# Mutating a nanobody against a Persicobacter Fic protein

The target is a Fic family protein from Persicobacter, possibly just one domain of it, and the binder is a 114-residue nanobody. Nothing here is measured: every structure and binding effect is a computed prediction.

Target: MRKFTYLSKASLLEIQATSINRFGGLHGIKSPEHEGLIDSVLSHIQNDDYYPDLVSKSTFLYWSLIKNHCFQDGNKRVALASVISFWFGNGVDPDRISDFVRDQGANLTENIAGGKVEREELYQIIAKVLDEPSAMQ

Starting nanobody: DVQLQESGGGLVQAGGSLRLSCAASGSDSTLYIMGWWRQAPGKEREFVARITSSGTAYLADSVKGRFTISIDSAENTLALQMNRLKPEDTAVYYCFAFFDRVYWGQGTQVTVSS

The predicted pose of the binder on its target:
């Protein structure tokens, strides 16, 4: 039986604050509308009918945090740190996480933000990291 | 650059307790996540516990209720309190941390005799 541990909005804000404290910038979420987008993303990934596995949940989380740009600053760093935190909380092998950060990491985040990597391609990349069969088409 | 040093491992009888510590050095900033994984001989690595800088903890079902994870943010020191130890808890315990990449300790041996 699959059970998943999910991030909270508080966790995302903590990740953002940590990023800002290290690298500078403005704390917080841009607006109430952007806060609603965060709530929506965190709620959607909990729906197993649409996101049945860690690959599909991770893809939507990472993609949405990059594209929705909800924080004042640090959006790319928050997106990456959030998906990694999600993986750690769900027992993903730390060696696979370490390899992903080394081999993909910020470059992948930049390429998604810049439109060079599509959502379907991201799904396949994450599937390889998590060593799970693709559940989406 | 972050360096991790584990301590507190050893030999203990079943039902006993151990406290593992992991000191993080080389960072002026709070780490996003710290935690523990373990590996028993001939088995795959197993997640044990993680904690965020705010103190939000998650523990594996196999250790929940017996183990407690904590962090001293002022000293960047992670602790794992292991109570009611069982022979199946025997493993090398690895501290890990994440900020810009995953950092690992060298591991500390915990051996629980029956």
């Amino acid at each position: 039986m699959r059970k998943f541990t999910y991030l909270s909005k508080a966790s995302l804000l903590e990740i953002q604050a940590t990023s800002i404290n290290r690298f500078g910038g403005l704390h917080g979420i841009k607006s109430p509308e952007h806060e609603g987008l965060i709530d929506s993303v965190l709620s959607h990934i909990q729906n197993d009918d649409y996101y049945p596995d860690l690959v599909s949940k991770s893809t939507f989380l990472y993609w949405s945090l990059i594209k929705n740009h909800c924080f004042q600053d640090g959006n790319k760093r928050v997106a990456l740190a959030s998906v990694i935190s999600f993986w750690f909380g769900n027992g993903v092998d730390p060696d696979r996480i370490s390899d992903f950060v080394r081999d993909q990491g910020a470059n992948l985040t930049e390429n998604i933000a810049g439109g060079k990597v599509e959502r379907e391609e991201l799904y396949q990349i994450i599937a390889k990291v998590l060593d799970e069969p693709s559940a989406m088409q | 650059d972050v360096q991790l040093q584990e301590s507190g491992g050893g030999l203990v009888q079943a039902g006993g307790s151990l406290r593992l510590s992991c000191a993080a050095s080389g960072s002026d900033s709070t780490l996003y996540i710290m935690g523990w994984w373990r590996q028993a001989p001939g088995k795959e690595r197993e997640f044990v516990a993680r904690i965020t800088s705010s103190g939000t903890a998650y523990l594996a079902d196999s250790v929940k209720g017996r183990f407690t994870i904590s962090i001293d943010s002022a000293e960047n020191t992670l602790a794992l309190q292991m109570n009611r130890l069982k022979p199946e808890d025997t493993a090398v315990y690895y501290c890990f941390a994440f900020f810009d990449r995953v950092y690992w300790g060298q591991g500390t041996q915990v051996t629980v005799s029956s």

Numbering runs sequentially along each chain, with no antibody scheme.

The nanobody sits across a mostly helical surface. Its CDR1 places Tyr32 against target Ile15, Thr18, Ser19 and Ala81, while CDR2 hydrogen-bonds to target Glu14. CDR3 covers a hydrophobic patch around target Ile84 and Phe88. From the framework, Trp37 and Trp104 meet the target's Pro94 loop region, and Arg45 pairs with target Asp95.

Each design is compared with its parent, the best design up to that point. Mutations are always in the nanobody.

## T52F

Thr52 in CDR2 hydrogen-bonds to target Glu14. What happens when an aromatic ring takes its place?

Result: T52F is expected to enhance affinity, and this design becomes the parent. Phe52 gives up the hydrogen bond but lies against target Ser11, Ile15 and Ser85. Covering that surface is probably worth more than one polar contact.

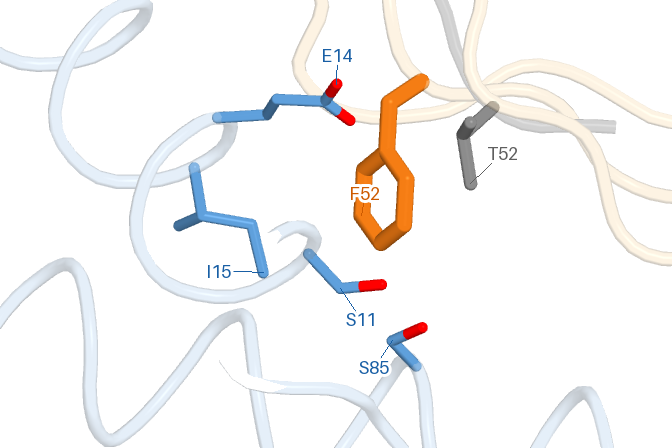
T52F beside target Ser11, Glu14, Ile15 and Ser85, with the old side chain gray, the new one orange and target residues blue. Throughout, dashed lines are the polar contacts of just the one model drawn; the text follows the consensus of the predictions, so the two can differ.

## I33M and F98Y

Ile33 in CDR1 rests on target Ser85, and Phe98 in CDR3 on target Ala81 and Ile84. How do slightly longer side chains fare?

Result: The pair is predicted to stabilize the complex, and both mutations carry forward. Met33 reaches target Phe88 as well as Ser85, while Tyr98 adds target Val101 to its neighbors. Either extension could be filling out the hydrophobic patch.

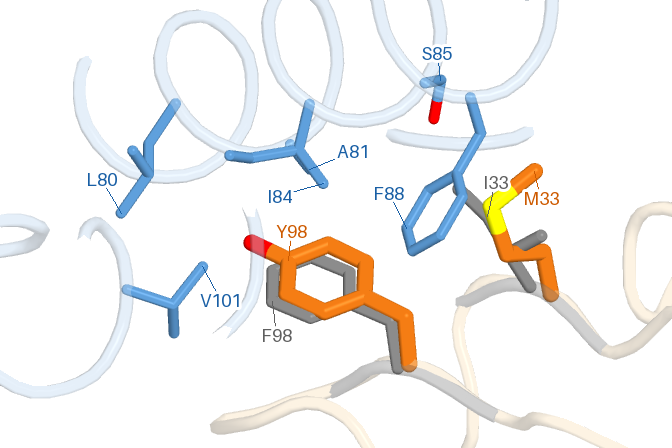
F98Y and I33M with target Leu80, Ala81, Ile84, Ser85, Phe88 and Val101.

## L31P, S54G and Y58E

Leu31 in CDR1 only grazes target Thr18. In CDR2, Ser54 hydrogen-bonds to target Glu14, while Tyr58 bonds to target Thr5 and leans on Gly89. What comes of replacing all three?

Result: The design ranks higher and is the new parent. Pro31 stays marginal, Gly54 bonds to Glu14 through its backbone, and Glu58 simply touches Thr5.

Elsewhere, nanobody Thr56 gains a backbone bond to Glu14 and Phe47 meets Gly89. At target Arg22, nanobody Ser29 moves in as Asp28 loses its salt bridge and Thr30 and Phe99 lose packing. The loops may have resettled favorably, but no single mutation can take the credit.

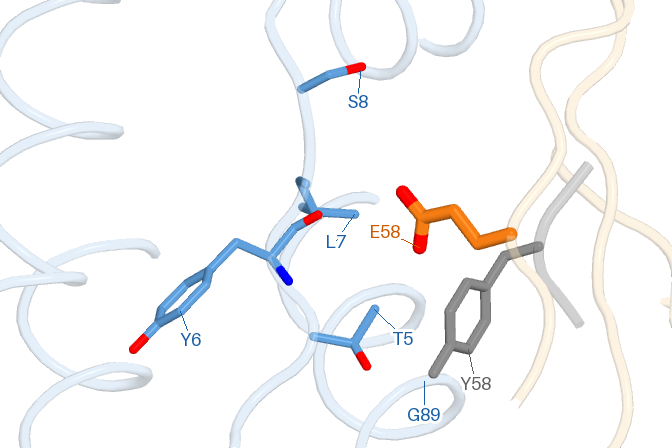
Y58E near target Thr5, Tyr6, Leu7, Ser8 and Gly89.

## T56K and D100I

Thr56 in CDR2 holds target Glu14 through both backbone and side chain. Asp100 in CDR3 hardly reaches target Arg22 and Val101. What do lysine and isoleucine offer here?

Result: Together they are expected to reduce affinity, so the parent stays. Lys56 loses both bonds, and Ile100 remains peripheral. The loosened hold on Glu14 is a plausible cause, though D100I may contribute.

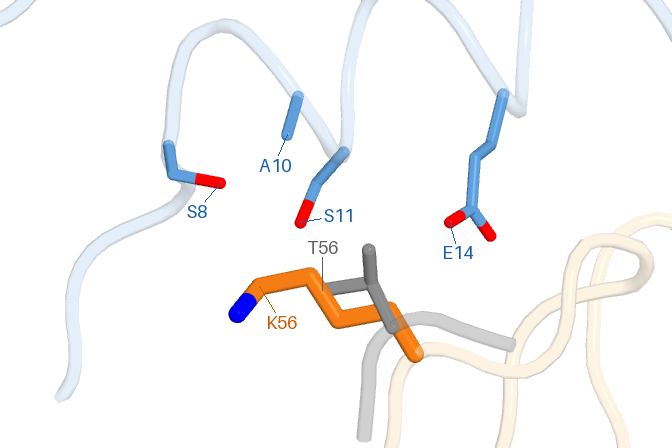
T56K with target Ser8, Ala10, Ser11 and Glu14.

## T56Y

How does tyrosine alone compare with Thr56 and its bonds to target Glu14?

Result: T56Y is predicted to be deleterious and is dropped. Tyr56 keeps the backbone bond, trades the side-chain bond for one to target Ser8, and lies against Ala10, Ser11 and Glu14. These contacts do not explain the decline; the large, rigid ring may be an awkward fit.

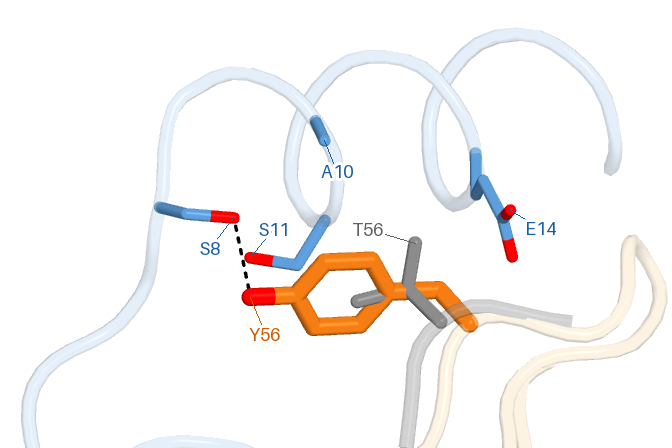
T56Y alongside target Ser8, Ala10, Ser11 and Glu14.

## T30R and S53Y

Thr30 in CDR1 skims target Thr18 and Arg22. Ser53 in CDR2 hydrogen-bonds to target Thr18 and the backbone of Glu14. What if both grow larger?

Result: The predicted effect is neutral, and neither is kept. Arg30 bonds to target Ala17 and Arg22 and rests on Thr18 and Asn21, whereas Tyr53 loses the serine's bonds. Gains and losses may cancel.

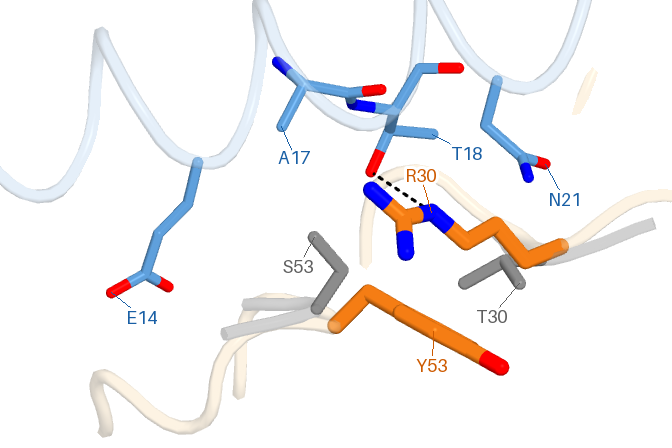
T30R and S53Y with target Glu14, Ala17, Thr18 and Asn21.

## R50W, G55V and F99Y

In CDR2, Arg50 hydrogen-bonds to the backbone of target Ser85, and Gly55 brushes target Glu14. Phe99 in CDR3 has a backbone bond to target Arg22. How does added bulk sit at these positions?

Result: The design ranks far lower and is discarded. Trp50 contacts target Leu7, Phe88 and Gly89 but loses the Ser85 bond. Val55 presses on Glu14, neighboring Gly54 loses its bond there, and Tyr99 keeps the Arg22 bond. Crowding in CDR2 is a reasonable suspect.

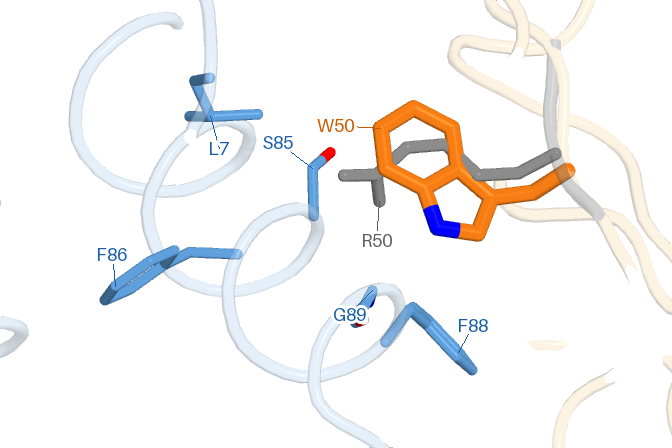
R50W among target Leu7, Ser85, Phe86, Phe88 and Gly89.

## S29P and F99Y

Ser29 in CDR1 rests against target Arg22, the residue that Phe99's backbone bonds to. What do proline and tyrosine change?

Result: By the score, the design is level with the parent, which stays. Pro29 keeps its contact, while Tyr99 only brushes Arg22. This tolerance suggests that R50W or G55V drove the previous decline.

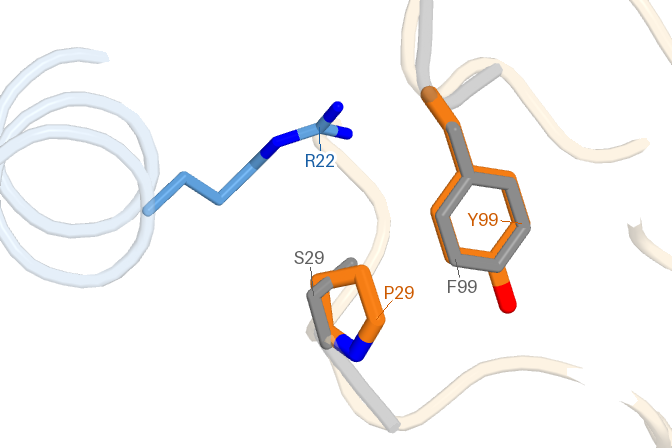
F99Y and S29P around target Arg22.

## S29T and T56L

Ser29 touches target Arg22, and Thr56 bonds to target Glu14. What happens with threonine and leucine, respectively?

Result: Affinity is expected to stay about the same, so the parent is retained. Thr29 still meets Arg22. Leu56 keeps the backbone bond and nestles against target Ala10, Ser11 and Glu14. Threonine's hydroxyl therefore seems dispensable, perhaps because moderate nonpolar packing can replace it.

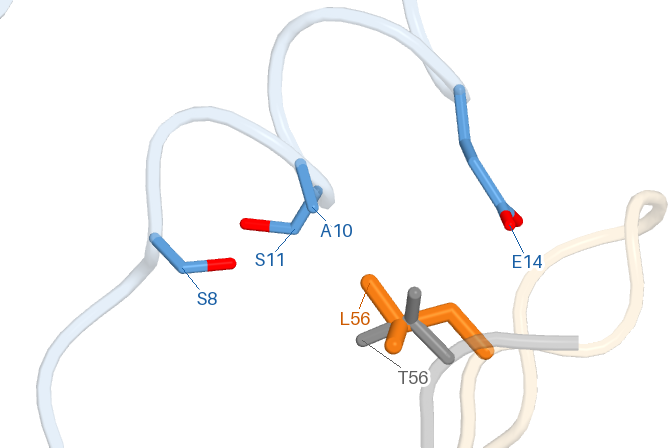
T56L against target Ser8, Ala10, Ser11 and Glu14.

## Y32H, F52Y and Y98F

Tyr32 covers target Ile15, Thr18, Ser19 and Ala81. Phe52 lies on target Ser11, Glu14, Ile15 and Ser85, and Tyr98 on target Ala81, Ile84 and Val101. Are similar rings interchangeable here?

Result: The trio is predicted to destabilize the complex greatly and is rejected. His32 loses Ile15 and Ala81, and Phe98 loses Val101. Tyr52 keeps its neighbors but brings a hydroxyl into a partly nonpolar setting. Thinner hydrophobic packing may be responsible, though the effects cannot be separated.

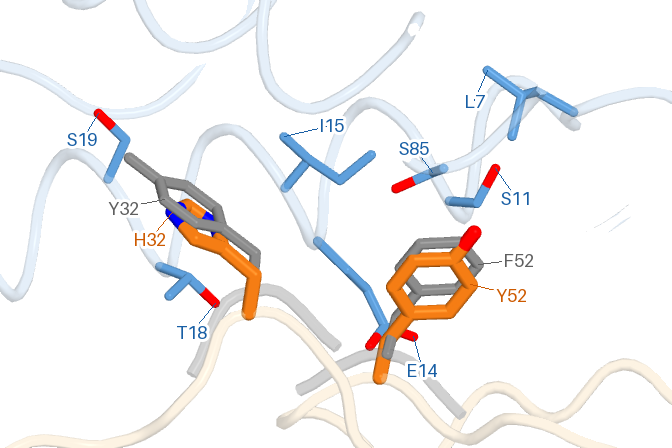
F52Y and Y32H with target Leu7, Ser11, Glu14, Ile15, Thr18, Ser19 and Ser85.

## T30K and F96V

Thr30 sits at the fringe of target Thr18 and Arg22, while Phe96 in CDR3 leans on target Phe88. What follows from lengthening one and shrinking the other?

Result: The combination is predicted to be beneficial and becomes the parent. Lys30 remains peripheral, but Val96 touches both Phe88 and target Pro94. Nanobody Trp37, Arg50 and Phe52 gain contact with target Asp93, Phe88 and Leu7 respectively, while Val102 leaves Phe88. The smaller valine may let the surfaces settle closer, although T30K could also contribute.

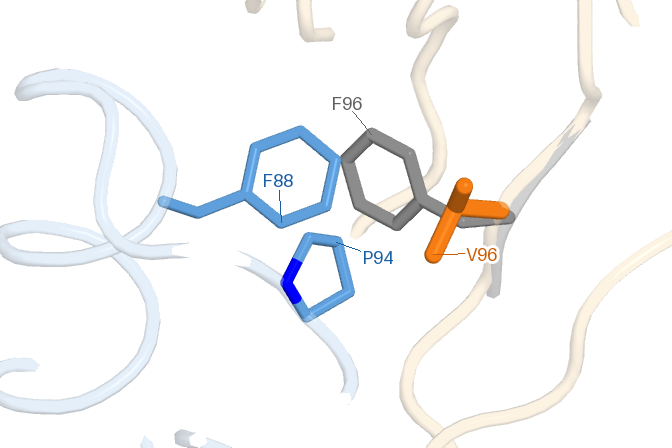
F96V next to target Phe88 and Pro94.

## S29N

Ser29 still lies against target Arg22. Does an amide make a difference?

Result: S29N is predicted to be neutral and is not adopted. Asn29 makes the same contact, suggesting that this edge position asks little of its side chain.

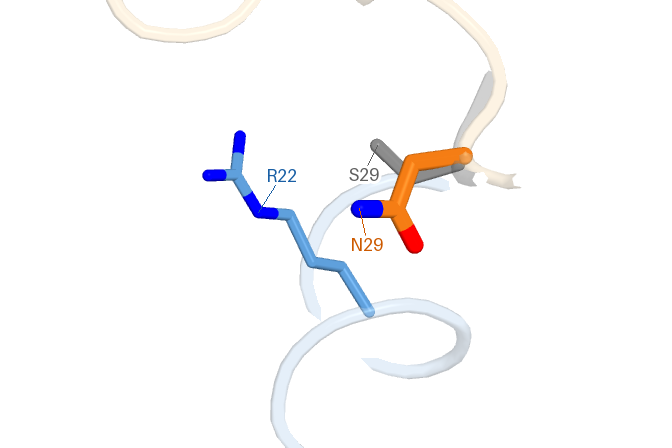
S29N beside target Arg22.

## S53Y, G54P and T56V

Ser53 hydrogen-bonds to target Thr18, while Gly54 and Thr56 bond to target Glu14. How does the CDR2 turn respond to tyrosine, proline and valine?

Result: This design is far inferior by the score, and the parent stands. All three positions lose their hydrogen bonds, as does neighboring Gly55. Proline has no backbone NH to donate and may distort the turn. S53Y was tolerated alongside T30R, so the lost backbone hold on Glu14 is the likelier cause.

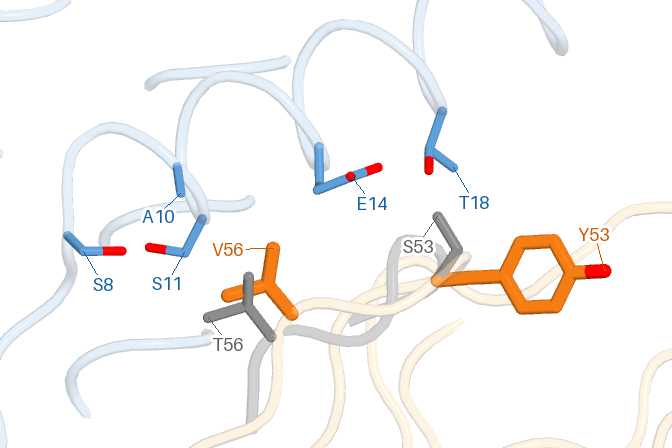
T56V and S53Y with target Ser8, Ala10, Ser11, Glu14 and Thr18.

## S29E and F99D

Ser29 and Phe99 both meet the positively charged target Arg22. What do two acidic side chains do there?

Result: The design ranks about even and is not carried forward. Glu29 rests on Arg22, and Asp99 forms a salt bridge with it in place of the backbone bond. An exposed ion pair may barely repay the cost of shedding water.

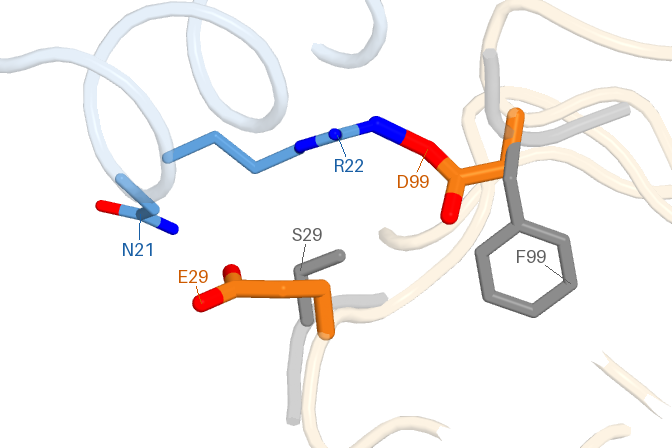
S29E and F99D near target Asn21 and Arg22.

## Y32P, E58R and V102I

Tyr32 spans target Ile15, Thr18, Ser19 and Ala81, and Glu58 touches target Thr5. Val102 in CDR3 sits on target Pro94, Ile97 and Ser98. What is the effect of changing one residue in each loop?

Result: These mutations are expected to reduce affinity sharply, and none is kept. Pro32 retains only Thr18, Arg58 stays on Thr5, and Ile102 trades Ser98 for Phe88. Nanobody Arg50 and Gly55 also lose their bonds to target Ser85 and Glu14. Removing the Tyr32 ring is a likely contributor, though it is never tested alone.

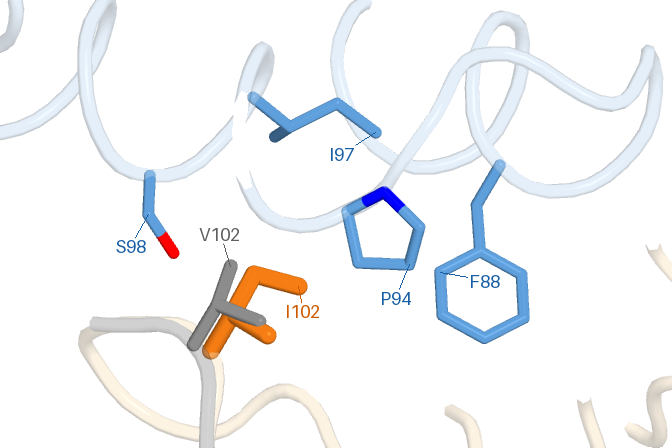
V102I with target Phe88, Pro94, Ile97 and Ser98.

## The best design overall

The best design carries T30K, L31P, I33M, T52F, S54G, Y58E, F96V and F98Y. It ranks far higher than the start, and its interface is predicted with confidence.

Final nanobody: DVQLQESGGGLVQAGGSLRLSCAASGSDSKPYMMGWWRQAPGKEREFVARIFSGGTAELADSVKGRFTISIDSAENTLALQMNRLKPEDTAVYYCVAYFDRVYWGQGTQVTVSS

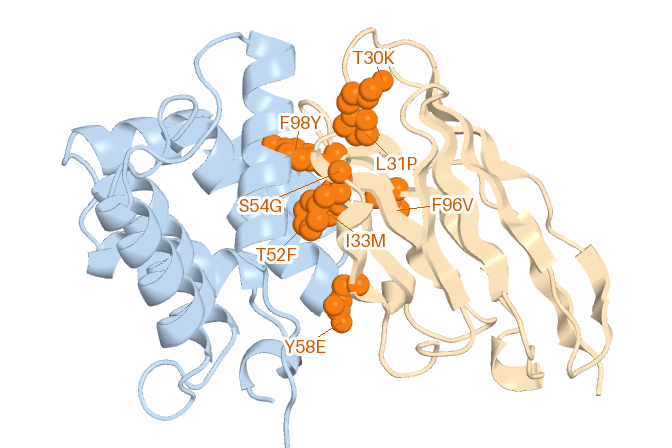
The whole final complex, with the target pale blue, the nanobody pale orange and side chains that differ from the start as orange spheres.

## What this target wants

The predictions favor nonpolar coverage from target Ile15 across Ala81, Ile84 and Phe88. Nanobody Phe52 has the most direct support, joined by Tyr32, Tyr98, a flexible Met33 and a compact Val96. Framework Trp37 and Trp104 extend the contact to target Pro94.

They also favor a compact CDR2 turn, with nanobody Gly54, Gly55 and Thr56 offering their backbones to target Glu14. Leucine appears acceptable at position 56. Nanobody Arg50 bonds to target Ser85, and Arg45 pairs with target Asp93 and Asp95.

The changes to avoid are tyrosine at position 56 and, on evidence from combined mutations only, shrinking Tyr32, replacing Arg50, or putting proline or valine in place of the turn's glycines. Positions 29 and 99 accept varied side chains, and even a salt bridge to target Arg22 brings no predicted gain.